# Shaping a helical minibinder against an E2 enzyme

The target was an amniote E2 ubiquitin-conjugating enzyme, one of the proteins that carry activated ubiquitin on its way to a substrate. The binding site ran from its N-terminal helix, across the exposed face of a β-sheet, to its C-terminal helix.

Target sequence: MSTPARRRLMRDFKRLQEDPPVGVSGAPSENNIMQWNAVIFGPEGTPFEDGTFKLIIEFSEEYPNKPPTVRFLSKMFHPNVYADGSICLDILQNRWSPTYDVSSILTSIQSLLDEPNPNSPANSQAAQLYQENKREYEKRVSAIVEQSWNDS

The starting minibinder had 90 residues and met this surface with two helices.

Starting sequence: MSIVEALERIVRRQQSELMDQFEKELADDDDDDDDDDDDFLRELFREVMKNEMKFLKRIRRLLRKRRRRRRRRKDDDDDDDDDDDDDKKR

Predicted complex (target, then binder):
């Protein structure tokens, strides 16, 4: 454990294990402590319910002074998630604060699933369906929920 | 308690024992031997990931099974106004 970023990540890991938020998990890769694997479960009572979505988080040595990058590995259909899985979320960009940790990042992304931001459209089809055809939006979300049970 | 919450508590309990060992190793190792720390952390995160993958596979299996049961029940309900529903579960 040789750098400030790595020491902070160990504290983040400890907090995540000792006080886990409901429906999120994450841990460093054995080969690279600066790269984490995470899972977000879709919240109960939302179109994403029962989804098991994998994410990858990549930190720089400037963490926590700079945000990590976070990307869905599971297929996703959401107004604020790009086709490559990257996430349009202000706390990962210009609203980042060094006081945020991995736990708060994962819970914020989980909350974003049910609370799309109309000011940050990353998937125009998802954004359009969310506003104009909720039935079709929810059908598309249900499909990616099922796909999440079969991804590796 | 949902099935997700129940399984999450089991994984958390298993990992708590690993976290106790993690903290003991940090308290004993004040930065004099980086090779031992790297090997310990690598093994720790391997076990954590192994446990999380077991949990994830188990819950995905249960969710797929529940979806198959709901599809079978839906097919029966489309045709069903009599007393011989062997596919329904109660």

All structures and verdicts on binding here came from computation, not measurement. Each candidate was made by mutating the template, the best binder so far, and was compared with it. The template changed only where stated.

## Helix 1 and the far end of helix 2

The first candidate combined R12L, R60I and R64W. The binder's Arg12 had rested on target Pro20, and Arg64 had hydrogen-bonded to the backbone of target Trp149. Its Arg60 had hydrogen-bonded to target Thr52, Ser148 and Asp151, also forming a salt bridge with the last. Computed binding fell sharply, and no reliable bound structure emerged. Hydrophobic side chains cannot make these bonds, a likely cause.

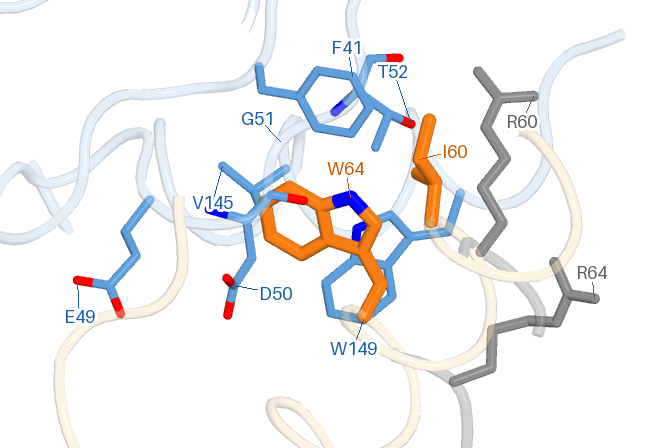
R60I and R64W are laid onto the template's pose near target Thr52 and Trp149, with old side chains gray, new ones orange and target residues blue. Dashes in these pictures mark polar contacts in a single prediction; the description keeps to bonds found in a majority of the models.

Next, E8Q altered a glutamate hydrogen-bonded to the backbone of target Gly23, while R60L replaced the arginine beside target Thr52. The predicted effect was strongly negative, and the binder could not be placed with confidence. Leucine may have left the polar groups around Thr52 unpartnered, although E8Q could also have contributed.

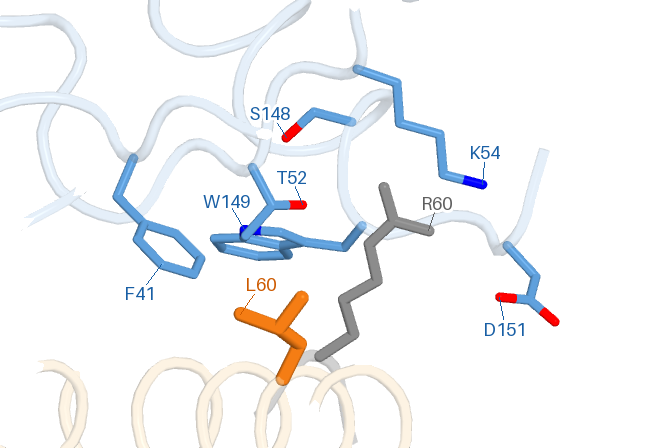
R60L is shown with target Thr52, Ser148, Trp149 and Asp151.

M19H, D37G and R67E followed. The binder's Met19 had lain against target Phe13, Lys14 and Gln17, Asp37 had no lasting contact, and Arg67 had paired with target Glu146. The set was predicted to impair binding. His19 hydrogen-bonded to target Glu18 instead of covering Phe13, and Glu67 faced a like charge. Lost nonpolar contact was one plausible cause.

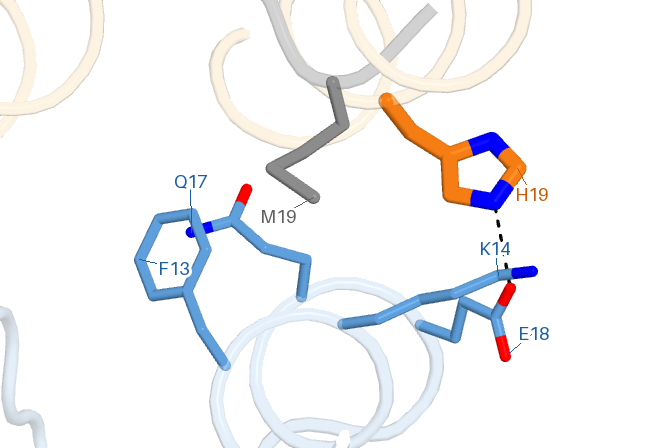
M19H is shown with target Phe13, Lys14, Gln17 and Glu18.

Another candidate carried E8G, L44M and R46Q. Besides the binder's Glu8, these replaced Leu44, which grazed target Phe13, and Arg46, which formed a salt bridge with target Glu30. Computed binding went down steeply. Neither Gly8 nor Met44 held a contact, and Gln46 touched Glu30 without pairing charges. The lost polar contacts probably mattered, and glycine may also have loosened helix 1.

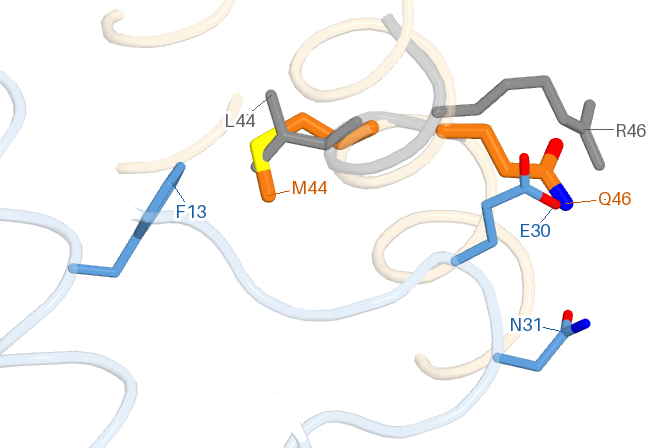
R46Q and L44M are shown with target Phe13, Glu30 and Asn31.

V4W, L44V and L56N changed three hydrophobic residues. The binder's Val4 had touched target Phe41, Leu44 had brushed Phe13, and Leu56 had sat on the target's Val39 and Thr52. Together they were predicted to be highly deleterious, with no dependable pose. Asparagine may have suited the nonpolar sheet poorly, or tryptophan may have been too bulky.

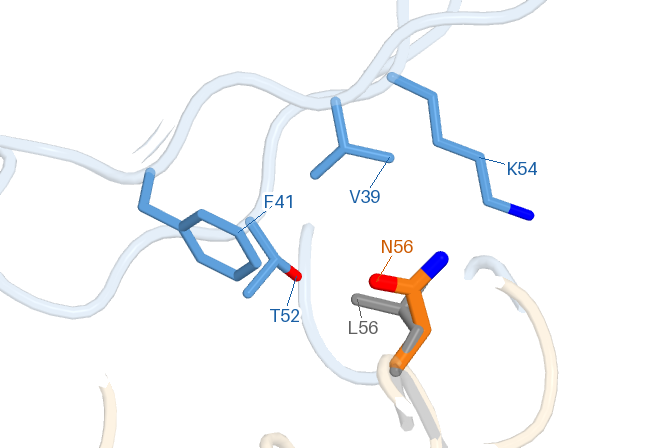
L56N is shown with target Val39, Phe41, Thr52 and Lys54.

With E8L and R66I, the mutations fell on the binder's partners for the target's Gly23 backbone and Asp50 carboxylate. The pair was expected to hurt binding badly. Neither new residue kept steady contact, and a new hydrogen bond from binder Arg12 to the backbone of target Val24 evidently did not compensate. Both sites may favor polar partners.

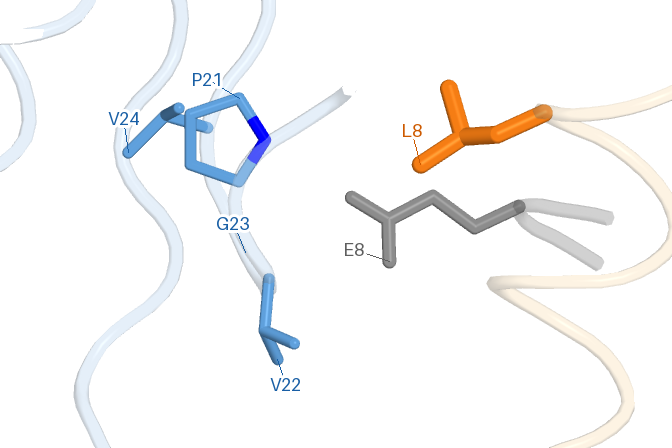
E8L is shown with target Pro21, Val22, Gly23 and Val24.

## The surfaces around target Trp149 and Phe13

F55M and L63F came next. The binder's Phe55 had packed against target Phe41, and Leu63 against target Asp50 and Trp149. This candidate was predicted to improve binding and became the template. Phe63 kept both neighbors and also reached target Thr52, while Met55 only skimmed Phe41, which binder Leu56 now touched. The broad ring probably covered the surface beside Trp149 better, though neither mutation was tried alone.

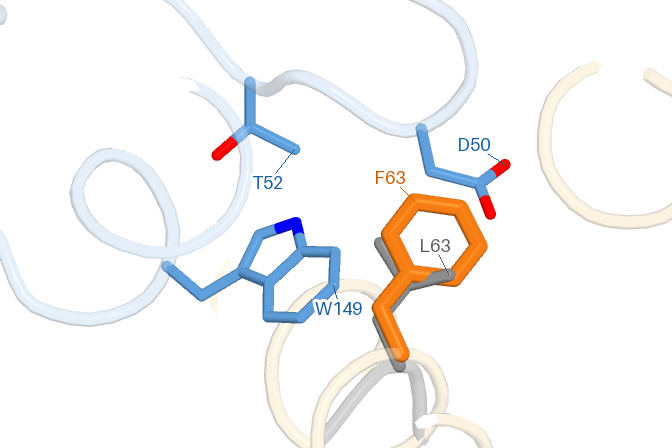
L63F is shown with target Asp50, Thr52 and Trp149.

F45V and V48I addressed the other end of the site. The binder's Phe45 had spanned target Met10, Phe13, Pro28, Glu30 and Ile33, with Val48 also on Phe13. Computed binding dropped greatly, and the pose became uncertain. Valine may have been too short for this patch, and its β-branching is unfavorable in a helix.

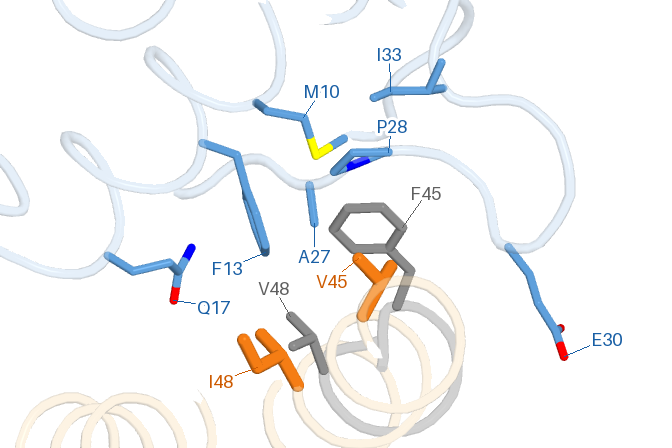
F45V and V48I are shown with target Met10, Phe13, Pro28 and Ile33.

The next candidate joined M55L, R60M and F63L, changing the light contact with target Phe41, the hydrogen bonds around target Thr52 and the ring beside target Trp149. It was predicted to impair binding severely, and no trustworthy complex was obtained. Leu63 had been tolerated in the starting design, so suspicion fell mainly on another nonpolar residue at position 60.

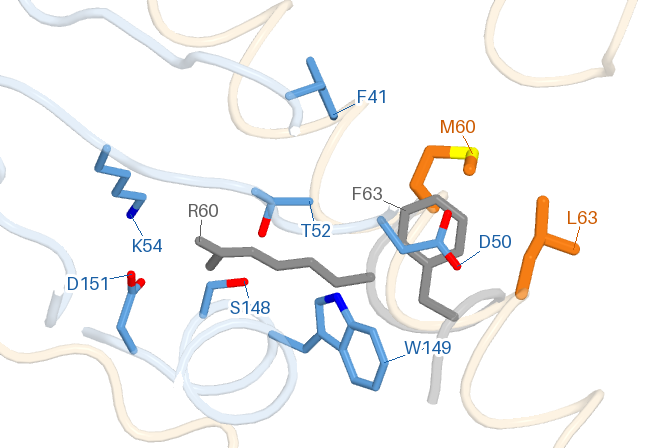
R60M and F63L are laid onto the template's pose near target Asp50, Thr52, Trp149 and Asp151.

M1K, Q15I and R60K were then combined. The binder's Met1 had no regular partner, Gln15 had just reached target Gln17, and Arg60 had bonded to target Thr52 and Ser148 while pairing with Asp151. The predicted effect was large and negative. Lys1 paired with target Glu44, and Ile15 packed against Gln17. Lys60 kept the salt bridge but lost the bonds to Thr52 and Ser148, suggesting that charge alone was insufficient there.

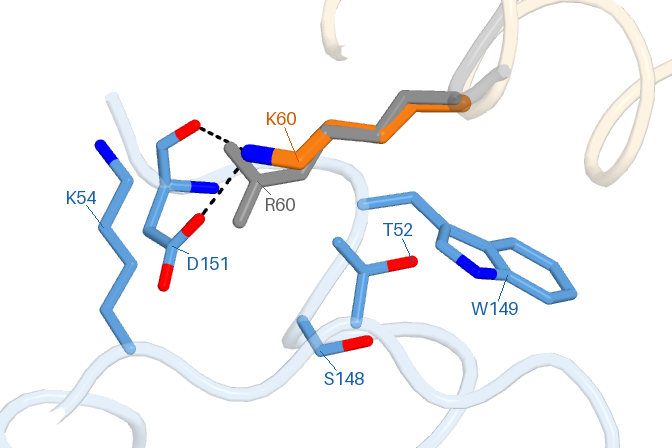
R60K is shown with target Thr52, Ser148, Trp149 and Asp151.

## The middle of the interface

R12Q, Q15N and M49N replaced binder residues that lay on target Pro20, near Gln17 and against Asn37, respectively. Computed binding went up, and this candidate took over as the template. Gln12 stayed on Pro20, and Asn15 hydrogen-bonded to Gln17. Asn49 hydrogen-bonded to both Asn37 and the backbone of target Pro28. Short amides apparently matched these polar groups well enough to outweigh some packing lost elsewhere.

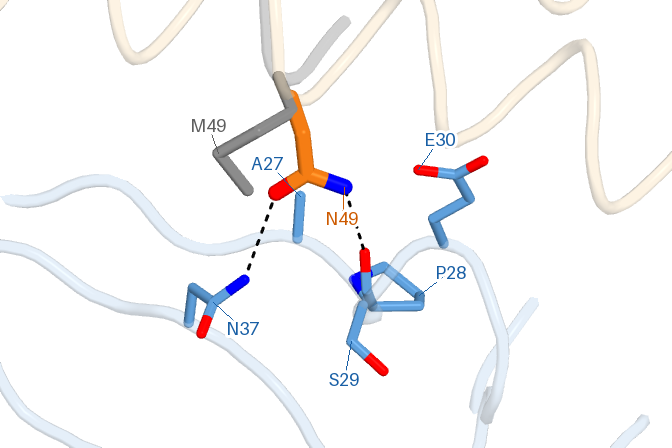
M49N is shown with target Pro28, Ser29 and Asn37.

R42K, E52K and F63T were tried together. The binder's Arg42 had leaned on target Glu30, Glu52 had hydrogen-bonded to target Ser25, and Phe63 had covered Asp50, Thr52 and Trp149 of the target. The mutations were predicted to be very deleterious, leaving no convincing pose. Threonine probably covered too little surface, and the charge reversal at binder position 52 may have added to the loss.

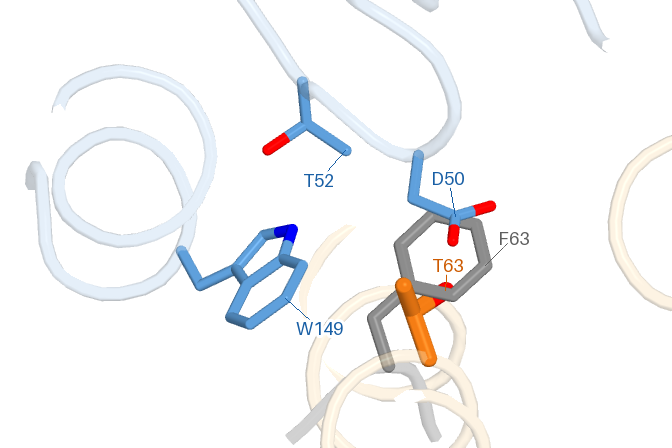
F63T is shown with target Asp50, Thr52 and Trp149.

E8F and F45M followed. The binder's Glu8 had bonded to the target's Gly23 backbone and touched Phe41, while Phe45 lay on target Met10, Phe13 and Pro28. The pair was expected to hurt binding. Phe8 settled on target Val24 without the hydrogen bond, Met45 lost Met10, and binder Val4 and Leu56 left Phe41. Since every candidate lacking Glu8 had fared worse, that loss was a reasonable suspect.

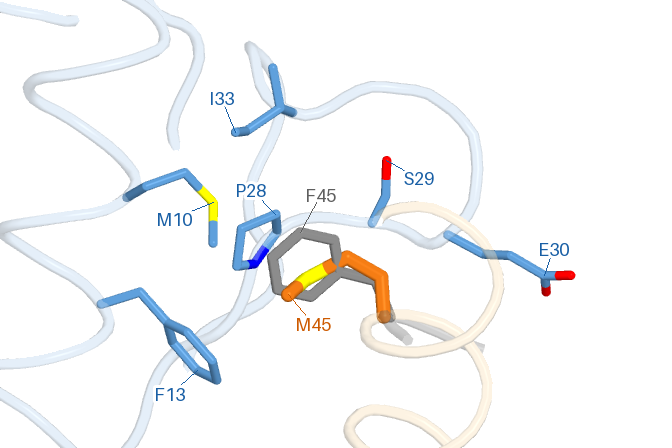
F45M is shown with target Met10, Phe13 and Pro28.

F45L, E52L and R67E changed the ring on target Phe13, the hydrogen-bond partner of target Ser25 and the salt bridge to target Glu146. The predicted effect was positive, and the candidate became the template. Leu45 retained Phe13 and Pro28, and Leu52 packed against target Val39, a hydrophobic match that may explain the gain. Glu67 still touched target Trp149 but sat near the like charge of Glu146. R67E had now appeared in both a poorer and a better candidate, so its own effect was unclear.

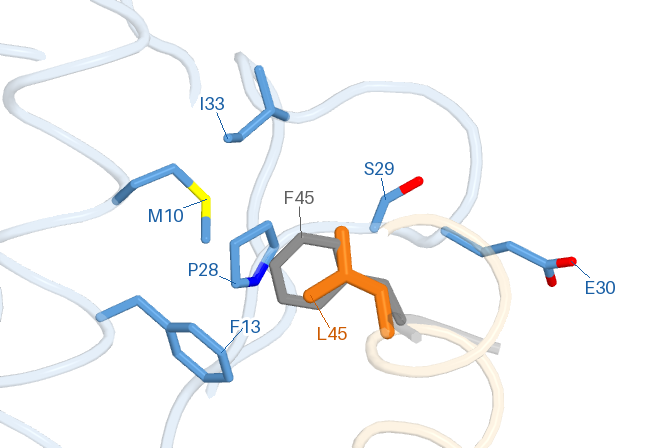
F45L is shown with target Met10, Phe13 and Pro28.

## The flanks of the site

E5W, L41F and F63N altered the binder's contacts with target Val22, Met10 and the Trp149 surface, respectively. Computed binding declined markedly. Trp5 stayed on Val22, and Phe41 of the binder added contact with target Ile33. Asn63 hydrogen-bonded to the backbone of target Asp50 and still touched Trp149, but lost Thr52. That bond seemed a poor substitute for aromatic packing, although the two enlarged residues could share the blame.

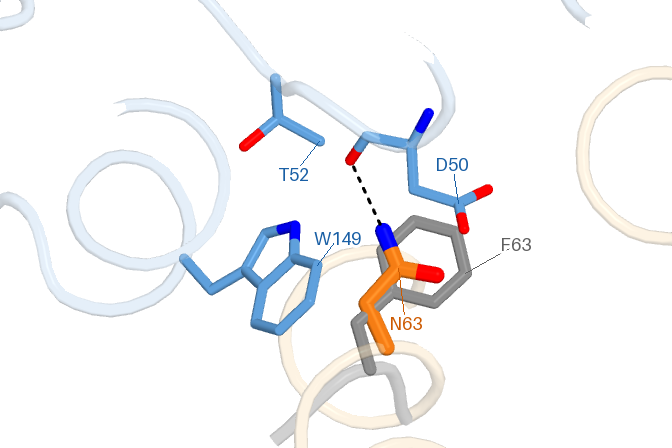
F63N is shown with target Asp50, Thr52 and Trp149.

R42M, V48I and E67R replaced binder residues that had touched target Glu30, Phe13 and Trp149, respectively. They were predicted to impair binding. Arg67 recovered its salt bridge to target Glu146, but Met42 shifted to target Asn31. Ile48 stayed on Phe13, while binder Leu45 lost it. Disturbed packing around Phe13 may have cost more than the charge pair returned.

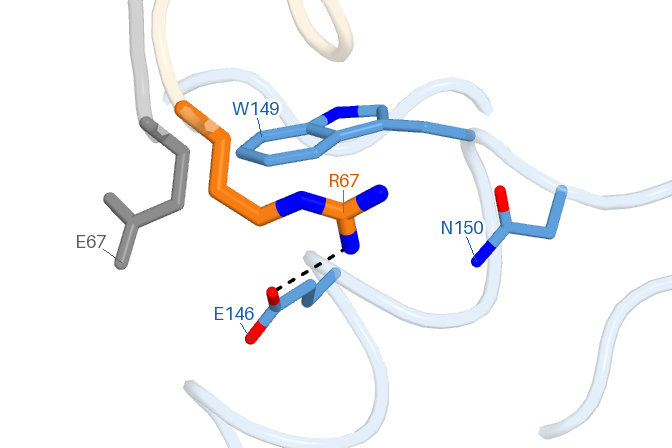
E67R is shown with target Glu146, Trp149 and Asn150.

E23N and R60Q changed two charged residues. The binder's Glu23 had paired with target Lys14, and Arg60 with target Asp151 amid its hydrogen bonds. The combination was predicted to be roughly neutral, and the template was retained. Both salt bridges disappeared, though binder Arg46 gained one with target Glu30. Gln60 still hydrogen-bonded to target Thr52 and the Ser148 backbone. The lysine and nonpolar replacements had offered no such bonds, suggesting that these mattered more than charge.

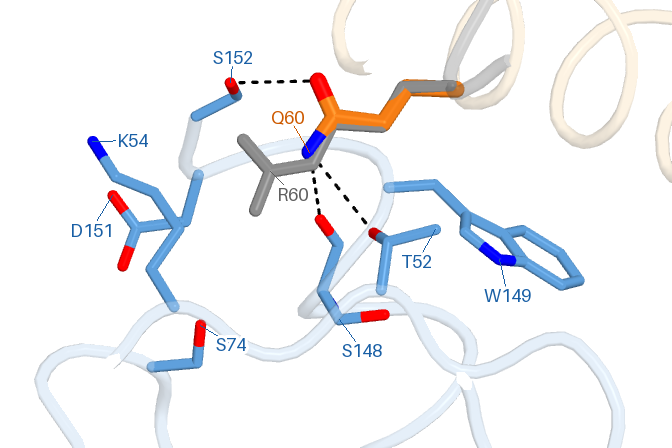
R60Q is shown with target Thr52, Ser148, Trp149 and Asp151.

## What the target wants from a binder

The best design carried R12Q, Q15N, F45L, M49N, E52L, F55M, L63F and R67E. Its interface was modelled with confidence, and its predicted binding was far better than that of the starting design.

Final sequence: MSIVEALERIVQRQNSELMDQFEKELADDDDDDDDDDDDFLRELLREVNKNLMKMLKRIRRLFRKRERRRRRRKDDDDDDDDDDDDDKKR

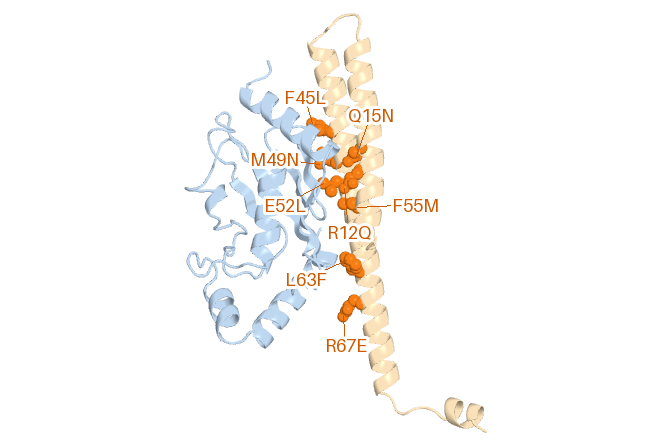
The final complex is shown with the target pale blue, the binder pale orange and the side chains that differ from the start as orange spheres.

Because mutations always came in groups, the preferences of single positions remained inferences. Near target Trp149, the predictions favored phenylalanine at binder position 63, and arginine or glutamine at 60 to hydrogen-bond with target Thr52 and Ser148. Along the sheet, they favored leucines at binder positions 52 and 56 over target Val39, with asparagine at 49 meeting target Asn37 and the Pro28 backbone. Target Phe13 was well served by the binder's Met19, Leu45 and Val48. On helix 1, the predictions favored Glu8 against the target's Gly23 backbone and Asn15 beside target Gln17.

The predictions disfavored nonpolar residues or lysine at binder position 60, small polar residues at 63, valine at 45, isoleucine at 48 and every tested replacement of Glu8. Salt bridges at positions 23, 60 and 67 appeared dispensable in some combinations. Overall, the predictions favored well-fitted nonpolar packing and well-placed hydrogen bonds over charge pairing alone.